Side-chain substitutions in a minibinder for an acyl-CoA N-acyltransferase

The target was an acyl-CoA N-acyltransferase protein from asterids.

Target sequence: MEEITIQSDNKPSDEDFSNISLRLLDLSDVDDFMEWATDPQVAQFCSWDTFTSKEQAMAYIADFIVPHPWLRAICLGDRAIGTISVLQNPGVENSCRGEIGYVLGSKYWGKGIATRAVKMVATDIFVEWPHLERLEGLVDVDNKGSQRVLEKAGFVREGVLRKYFLQKGRARDMVIFSLLSTESQVNSFNYS

Starting binder sequence: MKEFIFEISTVVTPDGLRPFFTAKLPNGMQAFKELDRNVDEISIDELLEEFDEFIKKILEKQG

Predicted complex (target, then binder):
């Protein structure tokens, strides 16, 4: 009987996702940044409008990205393909909670990359910020992809905040998701 | 209508409670600055000077 090779030839997987890493983003990433920053599909759920020049993008990186309290480039190999961030709610009384955000270039959607990045942040952020007990995600009700990312990353869907947030002149309904620090102890789950 | 909102607040960090500046620009973008000193290590005059510098920097980039 000939040995059957176990074939996982439809595995998108290991190669693309094993090369996902998080690092600081800086001006040297501007060319990669321009790929998603000029994409209207990406910008539709962001507060910013698409960028029209490299100079504009360099200013944004220097003035808004680099000074951000906690932001990383999502990288595939050496290439920056998006960003992921955590913004702690200001004030001592709000310090137990923070908000996660992420942006990924549209050609990288539907590949589990954002889910992996969110899981990496969820594992690390509660260690880096021991006072943090709750991580929130606010996602437009029309942004099904991002809702699915948070669900797959283990976030709990808590409900819909109706007309919660004004974006580009329109009040938006937002789905609120949460992950507690006790729920993010997944480092023993997915390493086995 | 173009609105700027500037705020002074604080954030809890592993190194202590630090002043935190937020600017919300008319296009909805937000800029931040976390000072590298704890709130009990900075005088109010120094804090307001830092905030003024932050505001000026943001407004100059818009003009």
């Amino acid at each position: 009987m000939e040995e059957i090779t176990i074939q996982s030839d439809n595995k998108p997987s290991d190669e693309d996702f094993s090369n996902i890493s998080l690092r600081l983003l800086d001006l040297s990433d501007v060319d990669d940044f321009m790929e998603w920053a000029t994409d209207p599909q990406v910008a539709q759920f962001c507060s910013w409008d698409t960028f029209t020049s490299k100079e504009q993008a360099m200013a944004y990186i220097a003035d808004f990205i680099v000074p951000h309290p906690w932001l990383r480039a999502i990288c595939l190999g050496d290439r920056a393909i998006g960003t992921i961030s955590v913004l702690q709610n200001p004030g001592v009384e709000n310090s137990c909670r923070g908000e996660i955000g992420y942006v990924l270039g549209s050609k990288y959607w539907g590949k589990g990359i954002a889910t992996r990045a969110v899981k990496m942040v969820a594992t690390d952020i509660f260690v880096e910020w021991p006072h943090l007990e709750r991580l929130e995600g606010l996602v437009d009700v029309d942004n099904k992809g991002s809702q699915r990312v948070l669900e797959k990353a283990g976030f709990v869907r808590e409900g819909v905040l109706r007309k919660y947030f004004l974006q580009k002149g329109r009040a938006r309904d937002m789905v609120i998701f949460s992950l507690l620090s006790t729920e993010s102890q997944v480092n023993s789950f997915n390493y086995s | 209508m173009k609105e700027f909102i500037f705020e002074i607040s604080t954030v809890v960090t592993p190194d202590g409670l630090r002043p935190f500046f937020t600017a919300k620009l008319p296009n909805g973008m937000q800029a931040f600055k976390e000072l590298d000193r704890n709130v009990d290590e900075i005088s109010i005059d120094e804090l307001l000077e830092e905030f003024d510098e932050f505001i000026k920097k943001i407004l100059e980039k818009q003009g």

Nothing was measured, and all structures and outcomes described here are computed predictions.

The first round made V12E+F20W in the binder. V12, on the first strand, lay against target V92, S95 and H131 and hydrogen-bonded through its backbone to Q88 and H131. Binder F20, on the second strand, rested on target P69. With both substitutions in place, the binder was predicted to bind worse than the starting design, which remained the reference, the best design so far. No reliable binding pose emerged. Burying a charge or adding a larger ring could have been responsible.

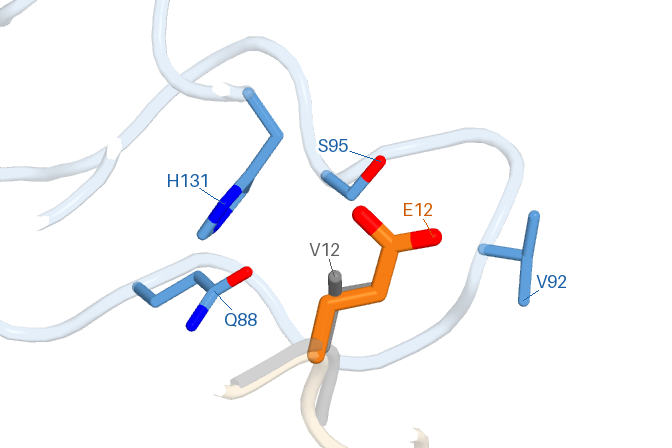
V12E laid onto the earlier design's pose near target Q88, V92, S95 and H131, with the old side chain gray, the new one orange and target residues blue. The close-ups each come from a single predicted structure, whose polar contacts are dashed; the text follows the consensus of the predictions, so the two can differ.

The second round altered the binder's helix by K61M, replacing a lysine that lay against target D63 and formed a salt bridge with it. The modelled grip stayed about as it was, and the substitution was set aside. Methionine contacted target A59, D63 and F64, so broader packing may have offset the lost charge pair.

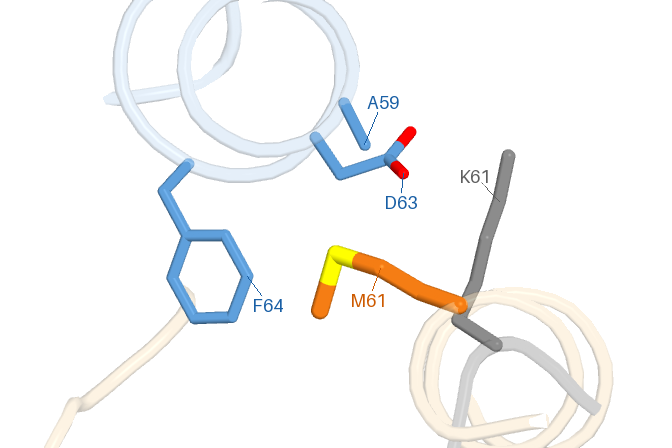
K61M beside target A59, D63 and F64.

The third round made A31K on the binder's third strand, where alanine sat against target F64. With this substitution, predicted binding weakened, and alanine was retained. The binder could not be placed with confidence, perhaps because a long, charged side chain fitted poorly where a methyl group had met an aromatic ring.

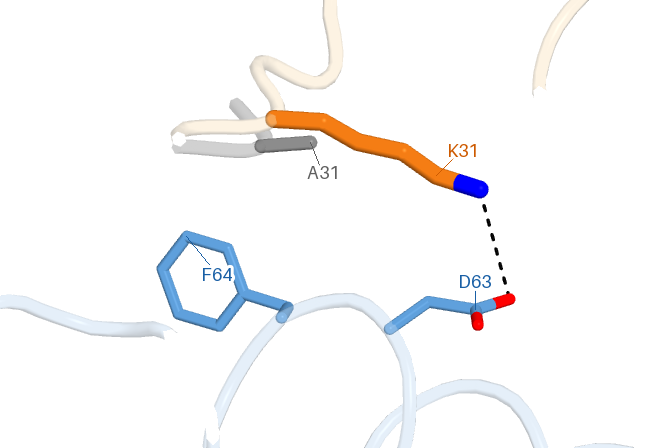
A31K near target D63 and F64.

The fourth round made Q30Y on the same strand, replacing a glutamine that only grazed target F64. With tyrosine in place, the binder was expected to bind worse, and the reference stood. The complex had no dependable arrangement, and the glutamine's marginal contact did not explain why.

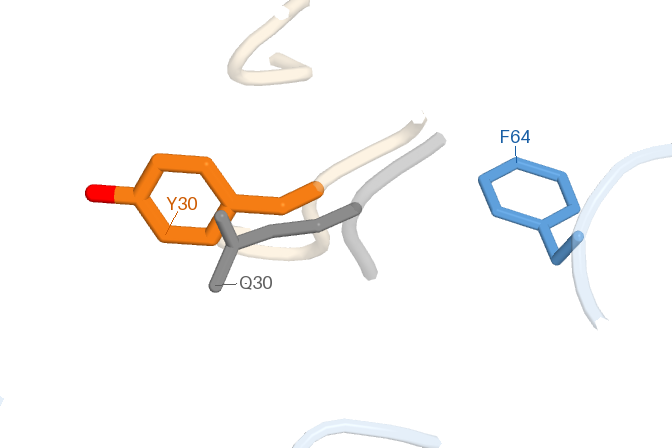
Q30Y near target F64.

The fifth round altered the binder by L25A+F32I. L25, on the second strand, leaned on target F64, while F32, on the third, nestled against target H68, P69 and L87. The computed grip loosened, and the pair was discarded. No convincing pose was found. Both substitutions removed nonpolar bulk, which probably left the surfaces less well matched, although their effects could not be separated.

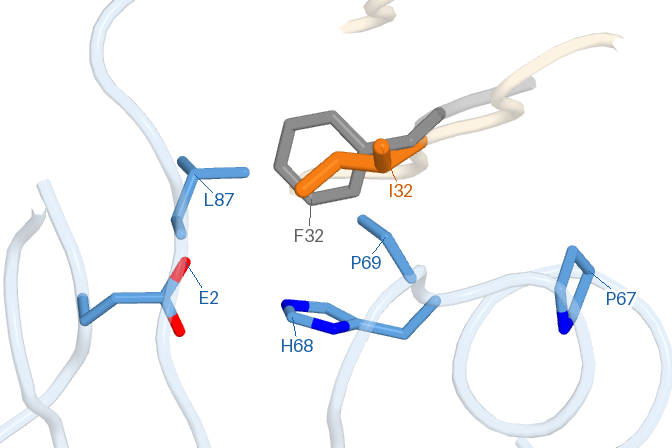
F32I near target E2, P67, H68, P69 and L87.

The sixth round made Q30N, shortening the binder glutamine at the edge of target F64. With it, predicted binding held roughly steady, and the reference was unchanged. Asparagine brushed target M1 and F64. A similar polar amide was apparently tolerated where a bulky tyrosine had not been.

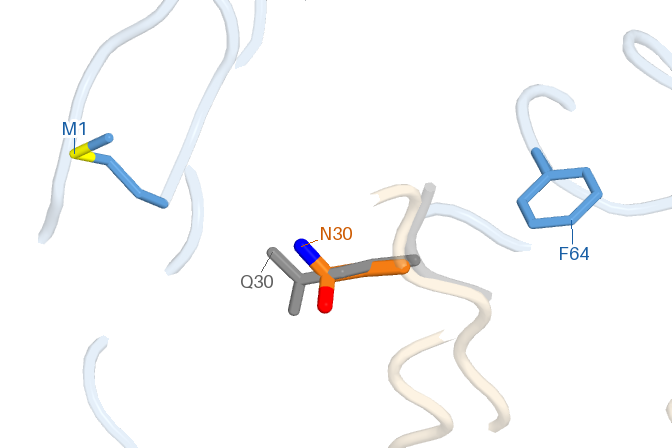
Q30N beside target M1 and F64.

The seventh round made L17F+F20T on the binder's second strand, where L17 touched target V92 and F20 touched target P69. With this pair in place, the binder was predicted to bind worse, and neither substitution was kept. Its position on the target became uncertain. Crowding at position 17 or lost reach at position 20 were both possible causes.

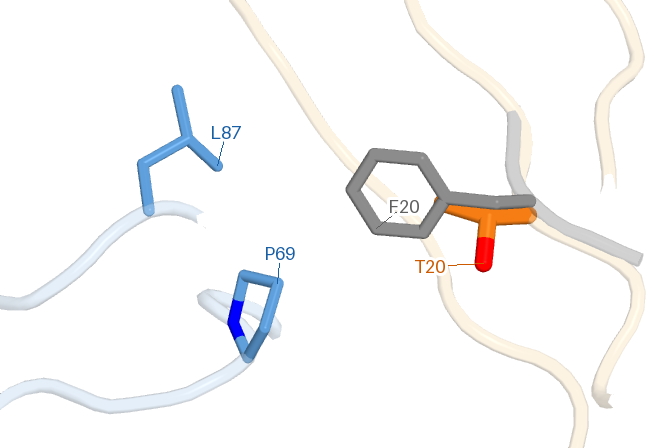
F20T near target P69 and L87.

The eighth round altered the binder by F20R alone, again replacing the ring that rested on target P69. The modelled grip tightened greatly, and this design became the reference. Arginine lay along target L87 and hydrogen-bonded to the backbone of Q88. Elsewhere, binder S9 gained contact with target P90, and binder E34 with target P69. Arginine combines a flexible hydrocarbon stem with a tip that donates hydrogen bonds, which probably suited a site offering a leucine beside an available backbone carbonyl.

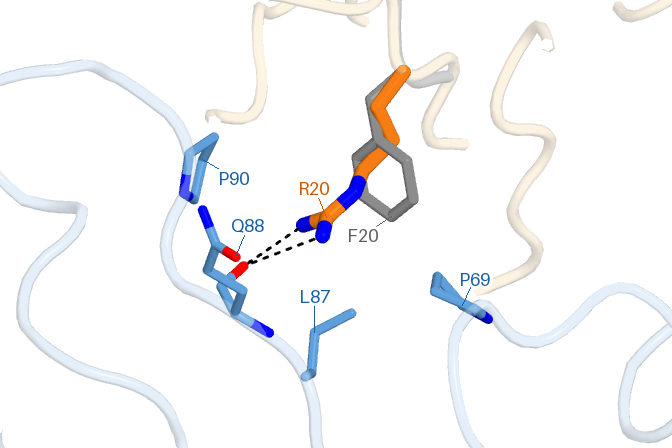
F20R beside target P69, L87, Q88 and P90.

The ninth round made S9V+T10L on the binder's first strand. S9 touched target P90, and T10 shared a backbone hydrogen bond with target G91. With these substitutions, predicted binding weakened, and both were dropped. Valine and leucine preserved the same interactions, so the contacts did not account for the decline.

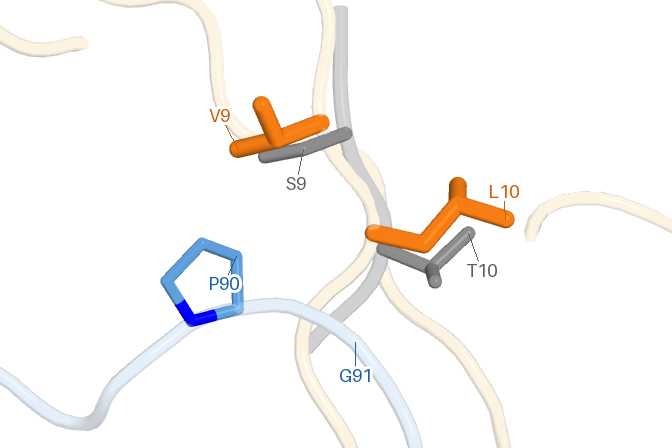
S9V+T10L beside target P90 and G91.

The tenth round made L25R+Q30Y, replacing the binder leucine that leaned on target F64 and the glutamine that skimmed it. With both in place, the binder was expected to bind far worse, and the reference stood. Arginine found no lasting partner, and tyrosine only brushed target Y60 and F64. Binder M29 also lost its hold on target W48 and Y60, as did binder A31 on F64. A charge may have disrupted this aromatic patch, but Q30Y had already been unfavorable alone and could have shared the responsibility.

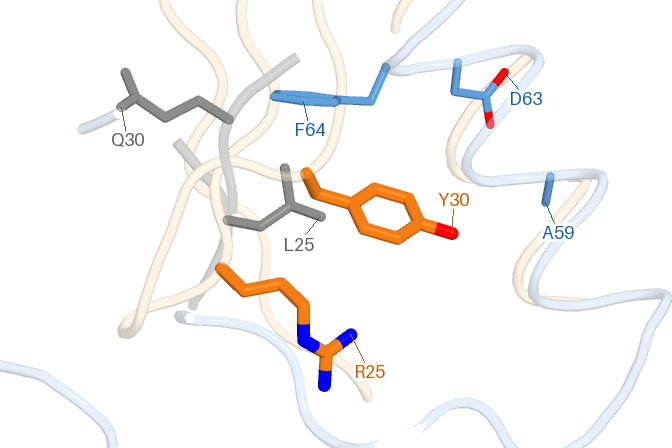
L25R+Q30Y near target A59, D63 and F64.

The eleventh round altered the binder's first strand by V11I. The valine had touched target Q88 and P90 at the start but showed no consistent contact in this comparison. The computed grip remained much the same, and the substitution was not adopted. Isoleucine reached target P90, a contact seemingly too modest to matter here.

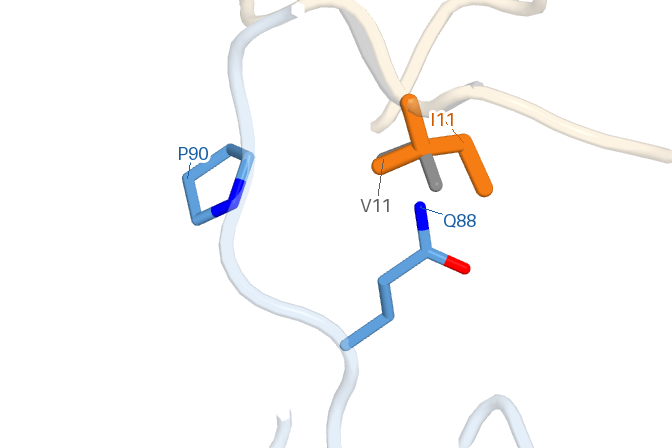
V11I beside target Q88 and P90.

The twelfth round made T10M+T13F. Binder T10 was paired through its backbone with target G91, while T13, in a binder loop, had no regular partner. With this pair, predicted binding held about steady, and the reference was retained. Methionine kept the hydrogen bond, which requires no particular side chain, and phenylalanine scarcely reached target H131, so the interface probably gained little.

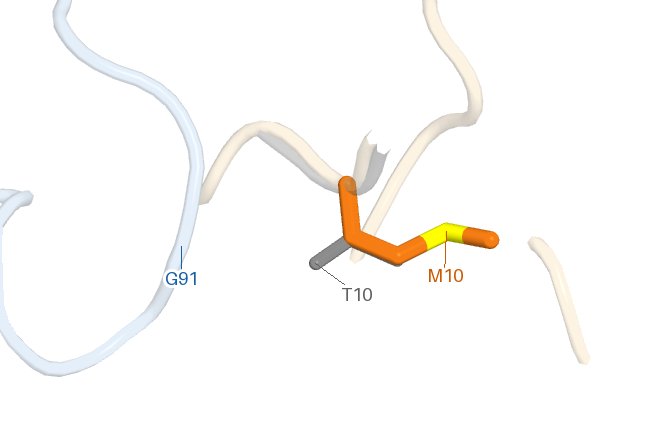
T10M beside target G91.

The thirteenth round made E50L+I58F in the binder's helix, where neither residue had a persistent contact with the target. With both in place, the binder was predicted to bind better, and they joined F20R in the reference. L50 still did not engage the target, but F58 met target F64. This meeting of aromatic rings was a plausible source of the gain, although an effect of leucine on the helix itself could not be excluded.

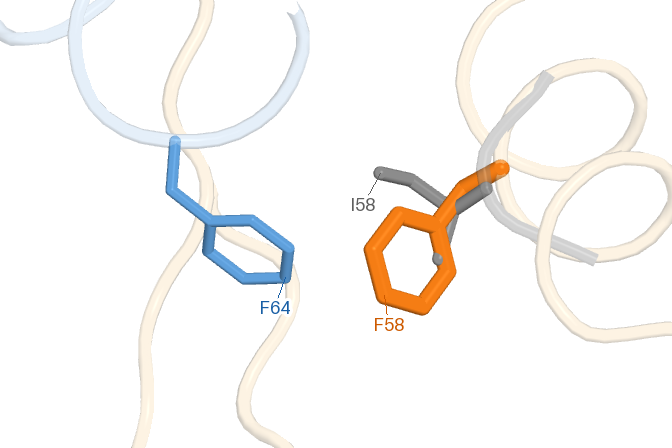
I58F beside target F64.

The fourteenth round altered the binder by V11I+Q62Y. In the current reference, V11 touched target Q88 and P90, while Q62, in the helix, made no stable contact. The modelled grip tightened, and both substitutions were carried forward. I11 touched only P90, and Y62 lay against target D63 and F64 while hydrogen-bonding to D63. That aspartate also gained a salt bridge from binder K57 and contact with binder F58, whereas binder L17 parted from target V92. Because V11I alone had been neutral in an earlier reference, tyrosine was the likelier contributor, though it was never tested singly.

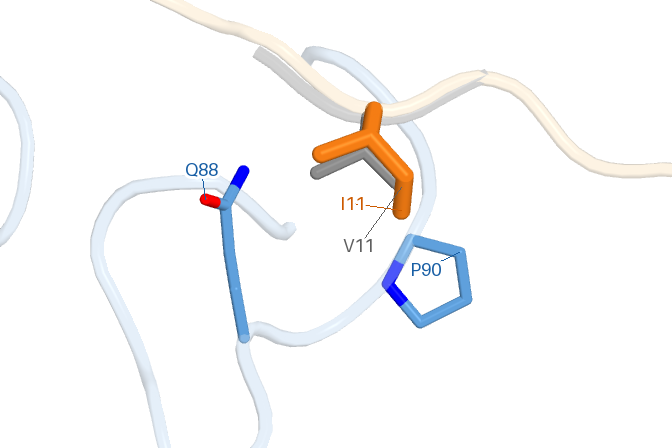
V11I with target Q88 and P90 alongside.

The fifteenth round made F32M+Y62F. Binder F32 sat against target H68, P69 and L87, and binder Y62 touched target D63 and F64, with a hydrogen bond to D63. With these substitutions, predicted binding weakened sharply, and both were rejected. Methionine kept the same partners, but F62 touched only F64, and target D63 also lost its links to binder K57 and F58. This suggested that the tyrosine hydroxyl had organized the contacts around D63, although losing the ring at position 32 may also have been costly.

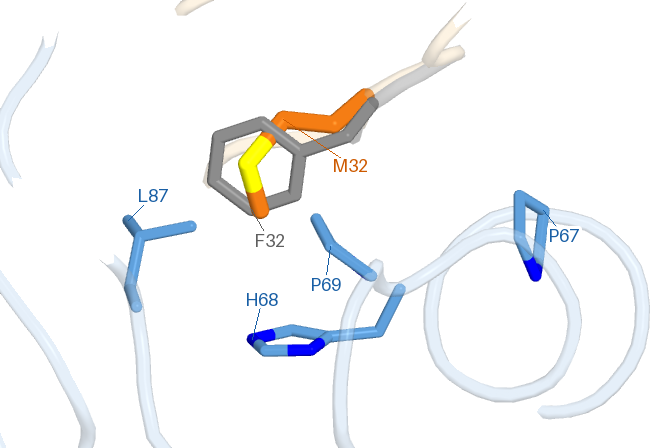
F32M beside target P67, H68, P69 and L87.

The best design overall came from the fourteenth round and carried V11I+F20R+E50L+I58F+Q62Y. It was predicted to bind far better than the starting design, with a confidently modelled interface.

Final binder sequence: MKEFIFEISTIVTPDGLRPRFTAKLPNGMQAFKELDRNVDEISIDELLELFDEFIKKFLEKYG

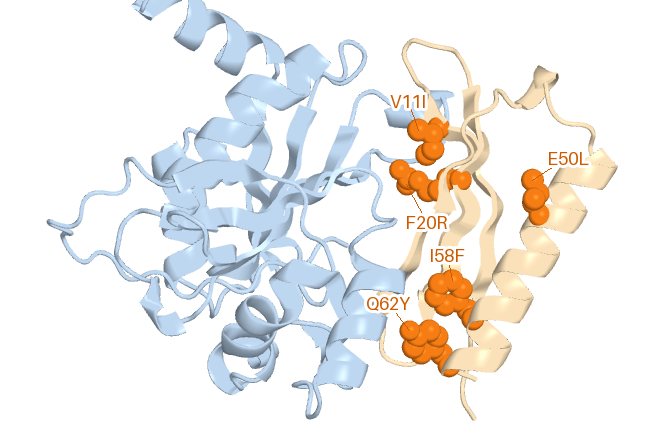
The whole final complex, with the target pale blue, the binder pale orange and the side chains that differ from the start as orange spheres.

Taken together, the predictions favored a binder that engaged two regions of the target. Around target P69 and L87 to V92, the clearest preference was for arginine at binder position 20, able both to pack and to hydrogen-bond to the target backbone. Binder T10 and V12 supplied backbone hydrogen bonds, I11 and V12 offered compact nonpolar side chains, and F32 presented a ring to target H68, P69 and L87. Around target F64, the predictions favored a nonpolar surround of binder L25, M29, a small A31 and an aromatic F58, with neighboring target D63 met by the hydroxyl of Y62 and the positive charges of K57 and K61.

The predictions disfavored lysine at binder position 31 and tyrosine at 30. On the weaker evidence of paired substitutions, they also argued against charges at 12 or 25, smaller side chains at 25 and 32, tryptophan or threonine at 20, phenylalanine at 17, making 9 and 10 nonpolar together, and removing the hydroxyl at 62.